Side-chain replacements in a nanobody against a Nocardia heavy-metal-associated domain protein

The target was a heavy-metal-associated domain-containing protein from Nocardia stercoris, possibly just one domain of it. Its site spanned a helix, a neighboring strand and nearby loops. The binder was a 113-residue nanobody, numbered here sequentially rather than by an antibody scheme. All structures and binding effects described below were computed, and none was measured.

Target sequence: MWRVGLSCSAAPASVHREIRSTMSQETFSVDGLHCRGCVGTVEHALSTIPDVHSVQVELDVNGVSRVTVDTDRHLVDTEVQQALDKEGNFHLV

Starting nanobody: QVQLVESGGGLVQPGRSLRLSCAASGYISAHTLMAWYRQAPGKQRELVASIFGSGYTEYADSVKGRFTISRDNGKNTVYLQMNSLKPEDTAVYYCNVGGNKYWGQGTQVTVSS

The predicted pose of the binder on its target:
């Protein structure tokens, strides 16, 4: 991936899209949250990702929890999983 | 757009307490990231305390047991209660909202005999 849009000098990885919207909301399904204490750990983990502004966890200790974040950009699954891996055994599904 | 108003800093003797407040204007949800940072002269800015939407809190090791972060979502305000202050706590304290998106102007805390 290449350049910001204002400069004319960078090759436009031609189909490069600017981050649209100053605010977006992304939702993830996360397995491995087995108690209320895991909520705080996941909140901390996702807070370390650049451009994450809020973290909401809807805990399901017996299944898959839903995690919603507000961001300035799209978050790719690999960066989210890497942040989670630093803090515990949590997996995107 | 969010604007932050900090208050509560000052000069105090070791062992005393201060309470910092940071009121945010504009929209903030109960899940918005809120934290306090501090920067002492010649040092990098460091995280002091974080509070998350679940109520989970985290503290720097140097302040655990002495400082308490809290939030009042009805007032869009985050607080830092600083007890048993030490000279090492001397710094400019910064309110942070939205995961580094918004920063207050800083309030000076000086702990000195």

At the start, the nanobody's CDR1 loop lay along the target strand from His53 to Gln56, and CDR2 covered the helix at Gly40, Glu43 and His44. CDR3 reached target His53 and Asp72. Each candidate was made from, and compared with, the best design up to that point, called the parent sequence. Replacements were always in the nanobody.

Candidate 1. Tyrosine went in place of His31 and isoleucine in place of Leu33, both in CDR1. His31 had rested against target Gln56, and Leu33 against target Ser47, Val52 and His53; their backbones were hydrogen-bonded to the backbones of Val55 and His53, respectively. Judged against the parent sequence, the predicted hold on the target was firmer, and both replacements were carried forward. All those contacts survived, and Ile33 also reached target Ser54. Isoleucine branches close to the backbone and favors an extended chain, which may suit pairing with a strand, although this candidate could not divide the credit between the replacements.

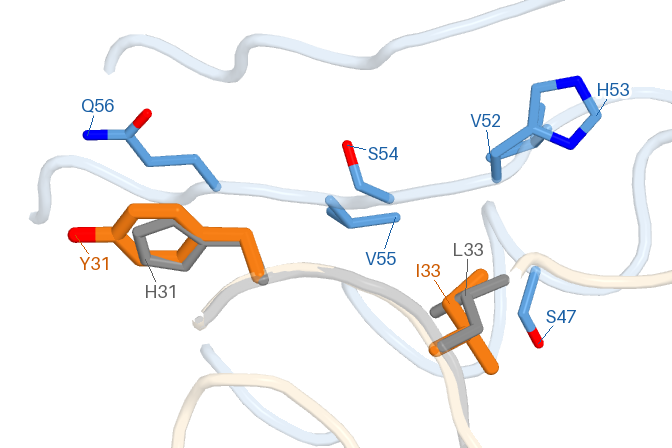
Tyrosine in place of His31 and isoleucine in place of Leu33 beside target Ser47 and Val52 to Gln56, with old side chains gray, new ones orange and target residues blue. Here and below, any dashes link polar atoms that lie close in one sampled model; the text goes by what most predictions agree on, which may be fewer bonds.

Candidate 2. Arginine went in place of Lys101, a CDR3 residue that lay against target His53 and formed a salt bridge with Asp72. The predicted effect on binding was essentially null, and the parent sequence stood. Arg101 kept these interactions and also touched target Met23. Either long, positively charged side chain appeared to serve, and the added contact brought no evident benefit.

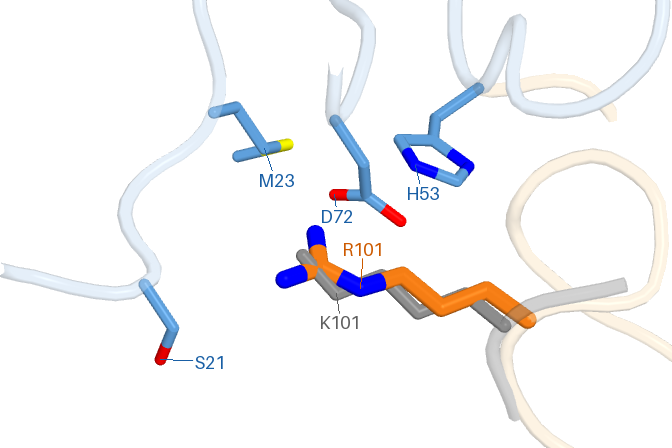
Arginine in place of Lys101, with target Met23, His53 and Asp72.

Candidate 3. Threonine went in place of Ile33, and alanine in place of Gly99 in CDR3. Ile33 had nestled among target Ser47, Val52, His53 and Ser54, while Gly99 only grazed Val52 and His53. Under this pair, predicted affinity fell sharply, and both were dropped. No reliable bound arrangement emerged, so there were no new contacts to read. Threonine is branched like isoleucine but smaller and more polar, and may have filled the space poorly; alanine could also have contributed.

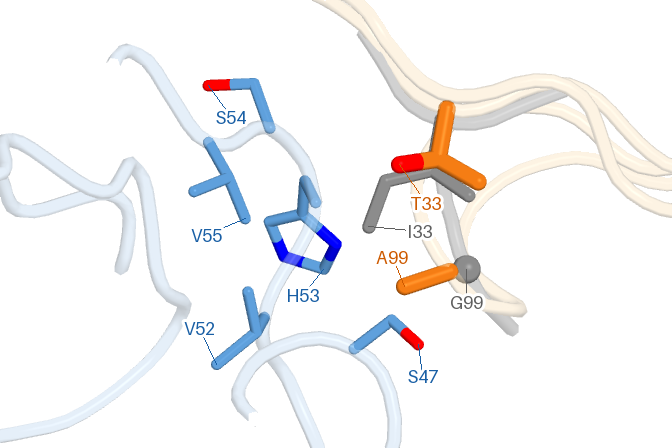
Threonine in place of Ile33 and alanine in place of Gly99, overlaid on the parent's pose near target Ser47, Val52 and His53.

Candidate 4. Glutamine went in place of Tyr56, whose CDR2 side chain lay over target Gly40. The modelled grip was much looser than the parent's, and tyrosine stayed. The complex could not be placed with confidence. A glycine leaves an open patch on a helix, which a flat ring can plausibly cover better than a flexible, polar side chain.

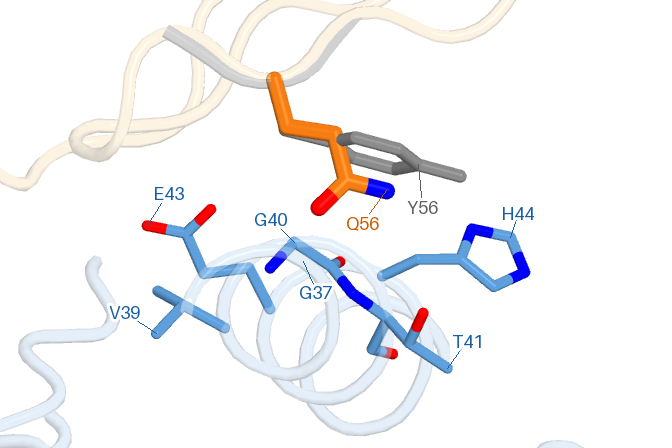
Glutamine in place of Tyr56, overlaid on the parent's pose near target Gly40, Glu43 and His44.

Candidate 5. Methionine went in place of Gly53, a CDR2 residue hydrogen-bonded through its backbone to target Glu43. The computed effect on binding was unfavorable, and the replacement was discarded. The nanobody shifted, leaving Met53 only brushing Glu43, although its Tyr56 gained contact with target His44. Glycine probably allowed a close backbone approach that a long side chain disturbed.

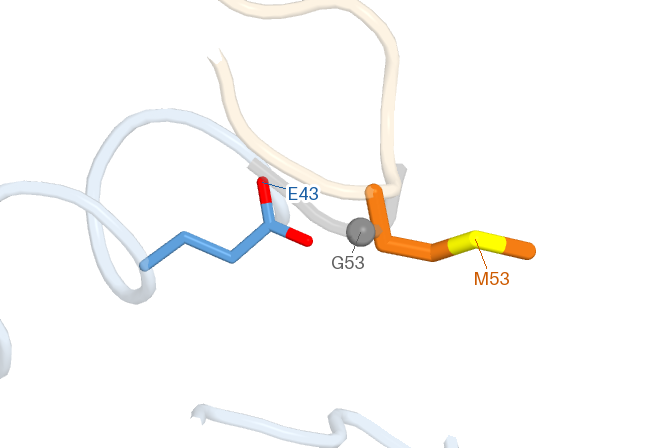
Methionine in place of Gly53, with target Glu43.

Candidate 6. Glycine went in place of Ile33, the CDR1 residue that sat between target Ser47 and the strand and paired with the backbone of His53. Predicted affinity went down steeply, so isoleucine remained. No dependable pose was found. Glycine can still form backbone hydrogen bonds, but it offers no side chain to fill the space and makes the chain more flexible, and both changes probably mattered.

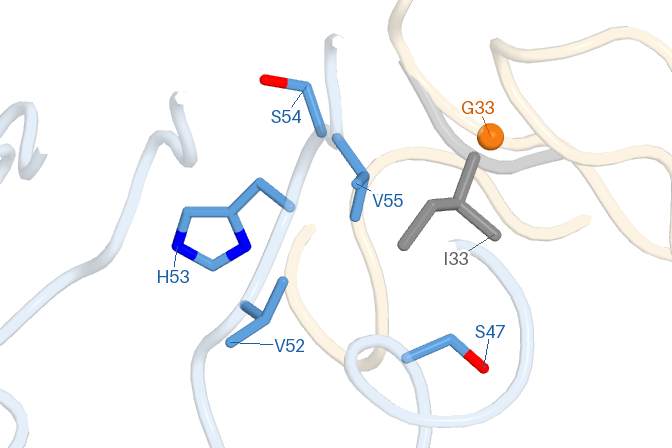
Glycine in place of Ile33, overlaid on the parent's pose near target Ser47 and Val52 to Val55.

Candidate 7. Tyrosine went in place of the nanobody's Ser54, in CDR2, which had hydrogen-bonded to target Glu43 through both backbone and side chain. Relative to the parent sequence, the expected hold was far looser, and serine was retained. The bound geometry was too uncertain to interpret. Tyrosine also carries a hydroxyl, but at the end of a large ring, presumably too far out to meet the glutamate as serine had.

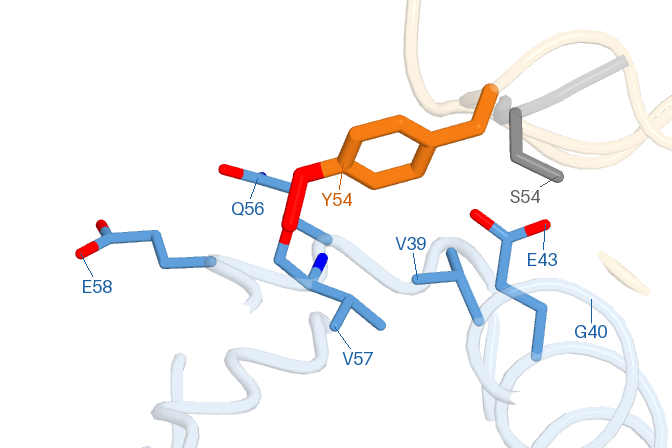
Tyrosine in place of nanobody Ser54, with target Val39, Gly40, Glu43 and Gln56.

Candidate 8. Phenylalanine went in place of Gly98, whose backbone anchored CDR3 to target His53 by a hydrogen bond. The predicted effect on binding was strongly unfavorable, and the parent sequence was unchanged. Phe98 kept that bond and touched target Leu6 and Ser47, but the pose moved and the nanobody's Lys101 no longer lay against His53. The ring apparently found room only by displacing the binder, a reminder that new contacts can accompany a poorer overall fit.

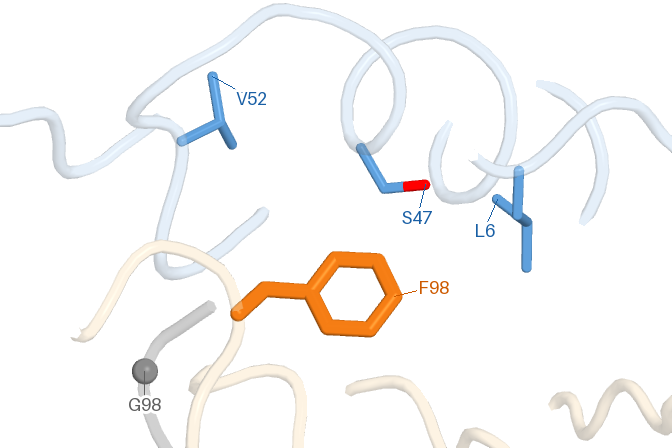
Phenylalanine in place of Gly98, with the parent overlaid on the new pose near target Leu6, Ser47 and Val52.

Candidate 9. Glutamine went in place of Thr32 and leucine in place of Ile33. Thr32 had made only glancing contact with target His53 and Ser54, whereas Ile33 sat against both, as well as Ser47 and Val52. With these replacements, computed affinity dropped a long way, and neither was kept. No trustworthy pose resulted. Both removed branching next to the backbone, which might have loosened the strand-like stretch of CDR1, but their separate effects could not be told apart here.

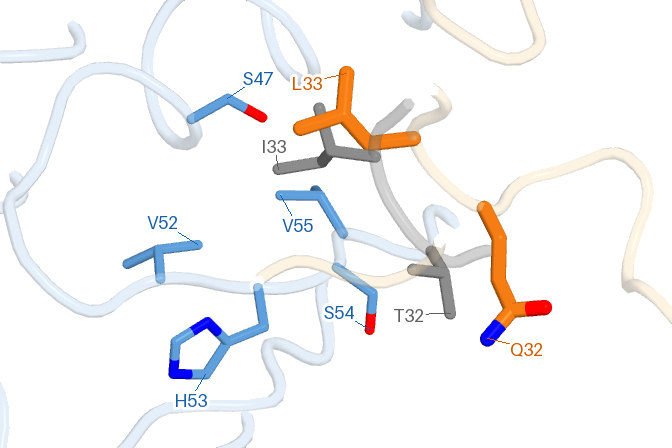
Glutamine in place of Thr32 and leucine in place of Ile33, with target Ser47 and Val52 to Val55.

Candidate 10. Asparagine went in place of Gly99, the CDR3 residue that had scarcely reached target Val52 and His53. Judged against the parent sequence, the predicted hold was firmer, and this candidate became the new parent. Asn99 hydrogen-bonded to the backbones of target Ser47 and Val52. Its short amide side chain seemed well matched to backbone groups exposed where the helix gave way to a loop, putting a nearly idle position to use.

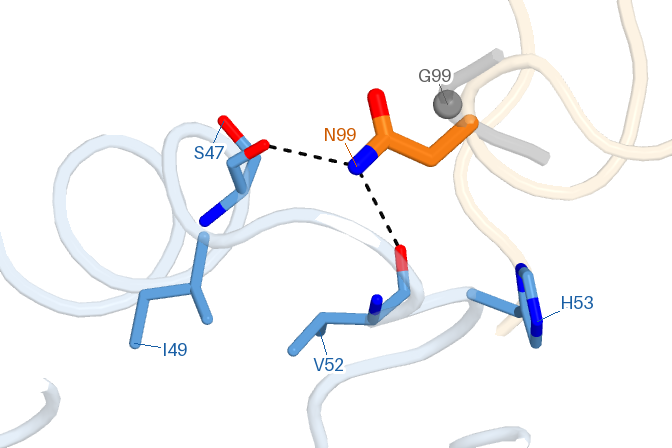
Asparagine in place of Gly99, with target Ser47, Ile49, Val52 and His53.

Candidate 11. Valine went in place of Ile33 and threonine in place of Gly98. In the current parent, Ile33 touched target Ser47, His53 and Ser54, and both positions hydrogen-bonded to His53 through their backbones. The modelled effect on binding was heavily unfavorable, and the pair was set aside. Those bonds persisted, but Val33 lost the side-chain packing. Elsewhere, the nanobody's Gly53 lost its bond to target Glu43, and Lys101 let go of His53 and Asp72. Too little bulk at position 33, too much at 98, or both could have been responsible.

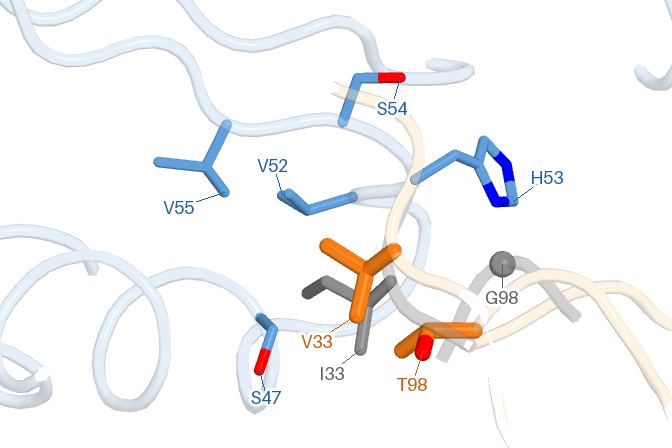
Valine in place of Ile33 and threonine in place of Gly98, with target Ser47 and Val52 to Val55.

Candidate 12. Isoleucine went in place of Thr32, which skimmed target His53 and Ser54, and serine in place of Gly98, the backbone partner of His53. Under these replacements, predicted affinity went down markedly, and the parent sequence stood. Ile32 remained peripheral, and Ser98 kept the bond while adding contact with His53. Over in CDR2, however, Gly53 lost its hydrogen bond to target Glu43. The local contacts did not explain so large a decline, and neither replacement could be singled out.

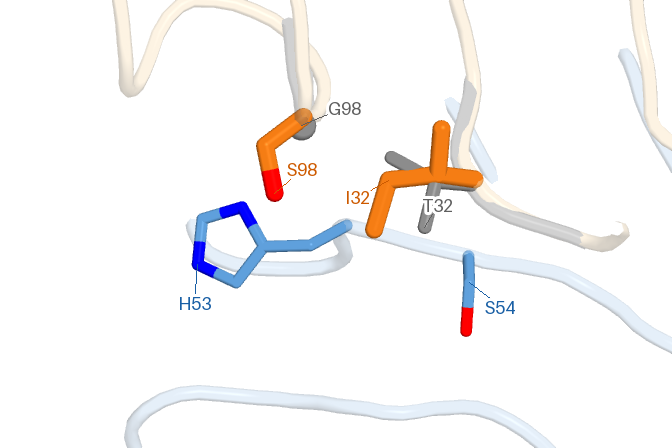
Isoleucine in place of Thr32 and serine in place of Gly98, with target His53 and Ser54.

Candidate 13. Leucine went in place of the nanobody's Glu58, in CDR2, and serine in place of Lys101. Glu58 had touched and hydrogen-bonded to target His44, while Lys101 lay along His53 and paired with Asp72. The computed hold was looser than the parent's, and neither replacement went forward. Leu58 still touched His44 but could not hydrogen-bond through its side chain, and Ser101 bonded to His53 but had no salt bridge. Giving up either charged side chain might have accounted for the decline.

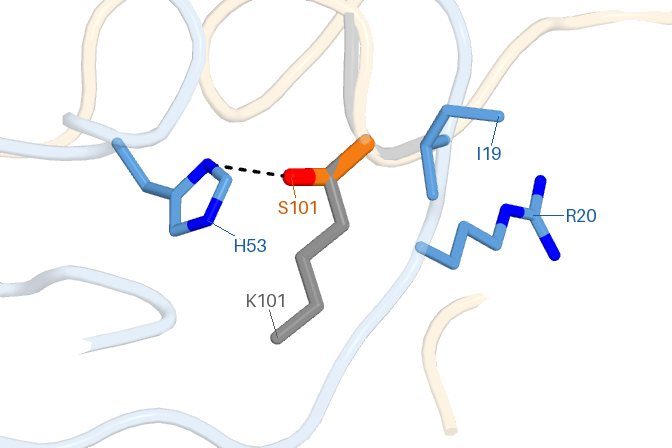
Serine in place of Lys101, with the parent overlaid on the new pose near target Ile19, Arg20 and His53.

Candidate 14. Leucine alone went in place of Ile33, which contacted target Ser47, His53 and Ser54. Its predicted effect on binding was very unfavorable, and isoleucine was kept. Leu33 preserved the backbone pairing but no longer packed against His53, and the nanobody's Gly53 lost its bond to target Glu43. Since these side chains are isomers, shape was the likely cause. The result suggested that isoleucine had contributed to the gain in candidate 1, though the surrounding sequence now differed.

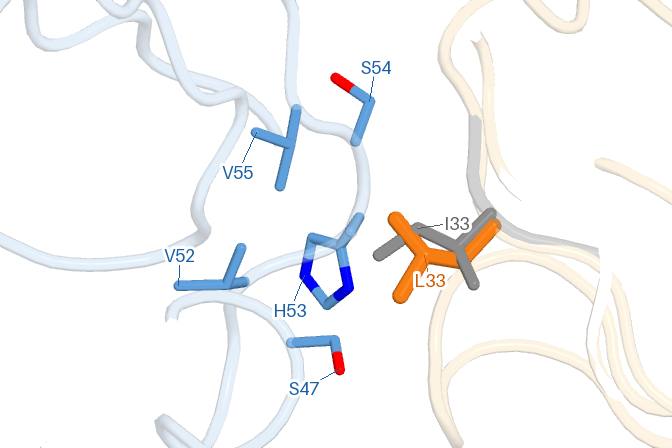
Leucine in place of Ile33, with target Ser47 and Val52 to Val55.

Candidate 15. Isoleucine went in place of Asn99 and asparagine in place of Lys101. Asn99 had bonded to the target backbone at Ser47 and Val52, and Lys101 had engaged His53 and Asp72. Expected affinity went down substantially, and both were rejected. The pose shifted, with Ile99 merely resting on Ser47 and Asn101 on His53. CDR3 had lost side-chain hydrogen bonds and its salt bridge together, a plausible explanation that left the share of each unknown.

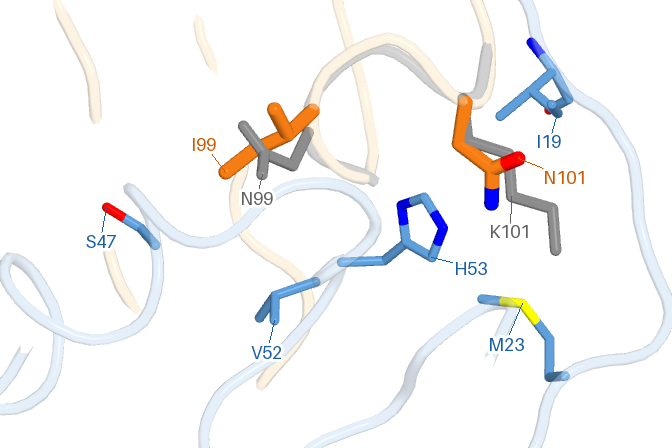
Isoleucine in place of Asn99 and asparagine in place of Lys101, with the parent overlaid on the new pose near target Ser47, Val52 and His53.

Candidate 16. Leucine went in place of Phe52 in CDR2, and arginine in place of Lys101. Phe52 had spread across target Glu43, His44 and Ser47, while Lys101 met His53 and Asp72. Against the parent sequence, the predicted hold was much looser, and the pair was not adopted. Leu52 fell short of Ser47, Arg101 touched Met23 and His53 without bridging to Asp72, and the nanobody's Gly53 lost its bond to Glu43. New contacts from Ile33 to target Val52 and from Tyr56 to target His44 did not compensate. Arginine had been tolerated in an earlier parent, so leucine was the likelier cause.

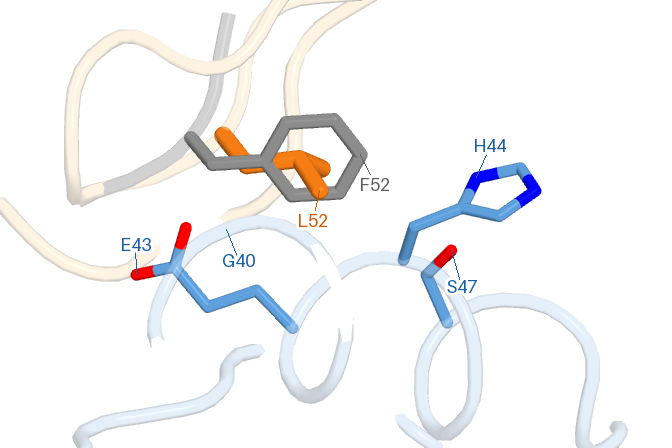
Leucine in place of Phe52, with target Gly40, Glu43, His44 and Ser47.

Candidate 17. Tyrosine went in place of Phe52, the ring lying on the target helix at Glu43, His44 and Ser47. The computed effect on binding was about null, so phenylalanine stayed. Tyr52 still covered Glu43 and His44 and gained a hydrogen bond to His44, but no longer touched Ser47. Keeping an aromatic ring seemed sufficient, with the gain and loss perhaps cancelling.

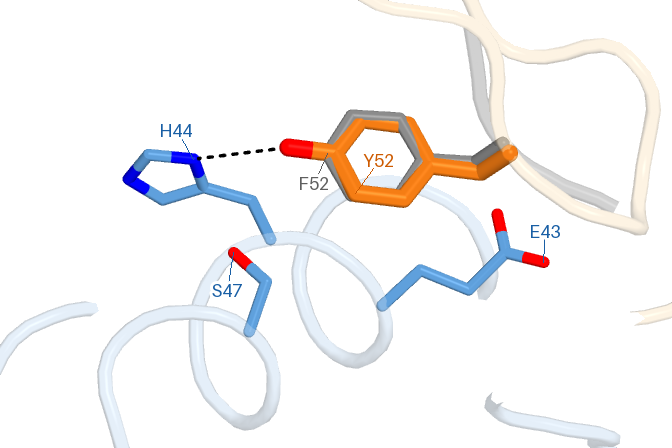
Tyrosine in place of Phe52, with target Glu43, His44 and Ser47.

Candidate 18. Leucine went in place of Phe52, this time as the only change, removing the ring that spanned target Glu43, His44 and Ser47. Under this replacement, predicted affinity fell greatly, and the parent sequence was retained. Contact with Ser47 and the bond from nanobody Gly53 to Glu43 were again lost, while Tyr56 gained contact with His44. Leucine was thus enough to cause a decline like that of candidate 16. A broad ring probably seated CDR2 on the helix in a way that a smaller aliphatic side chain could not.

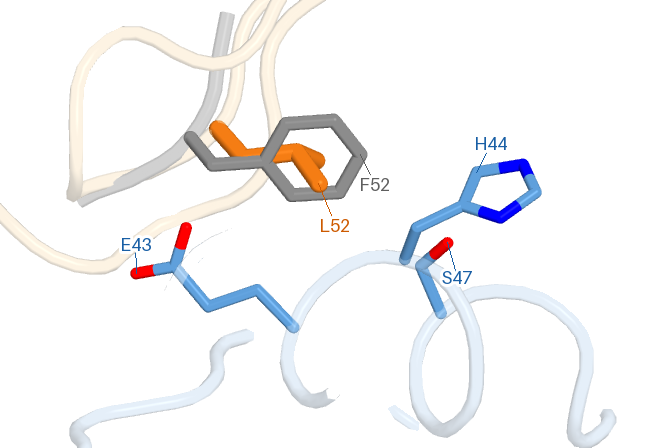
Leucine alone in place of Phe52, with target Glu43, His44 and Ser47.

The best design overall was candidate 10, carrying Tyr31, Ile33 and Asn99. It was predicted to bind far better than the starting nanobody, and its interface was modelled with confidence.

Final nanobody: QVQLVESGGGLVQPGRSLRLSCAASGYISAYTIMAWYRQAPGKQRELVASIFGSGYTEYADSVKGRFTISRDNGKNTVYLQMNSLKPEDTAVYYCNVGNNKYWGQGTQVTVSS

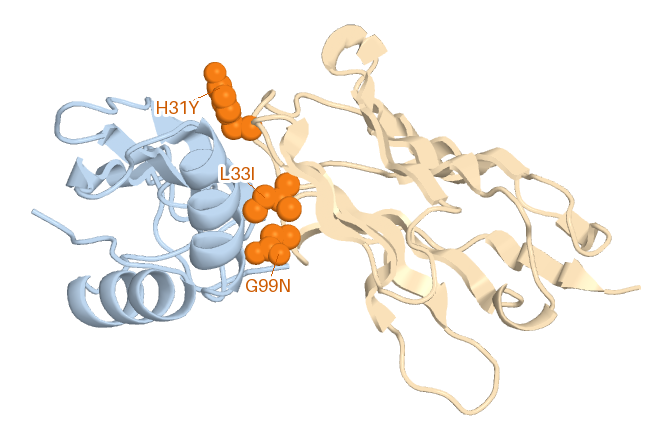
The whole final complex, with the target pale blue, the nanobody pale orange and side chains that differ from the start as orange spheres.

Along the target strand, the predictions favored backbone pairing from nanobody positions 31 and 33, with isoleucine at 33 in preference to leucine or glycine. Tyrosine at 31 lay against target Gln56, but its own contribution was never isolated. On the helix, they favored an aromatic ring at nanobody position 52, tyrosine at 56 over target Gly40, and the compact Gly53 and Ser54 facing target Glu43. In CDR3, they favored glycine at 98 and asparagine at 99, whose amide could reach the target backbone. With less certainty, since they were removed only in pairs of replacements, the predictions also supported the nanobody's glutamate at 58 for target His44 and a positive charge at 101 for target Asp72.

The changes to avoid were bulky side chains at nanobody positions 53, 54 and 98, loss of the rings at 52 and 56, and reshaping of position 33. The hydrogen bond from nanobody Gly53 to target Glu43 vanished in several candidates with weaker predicted binding, even after replacements in other loops. The predictions therefore favored a binder that stayed seated on both helix and strand over one that simply added contacts.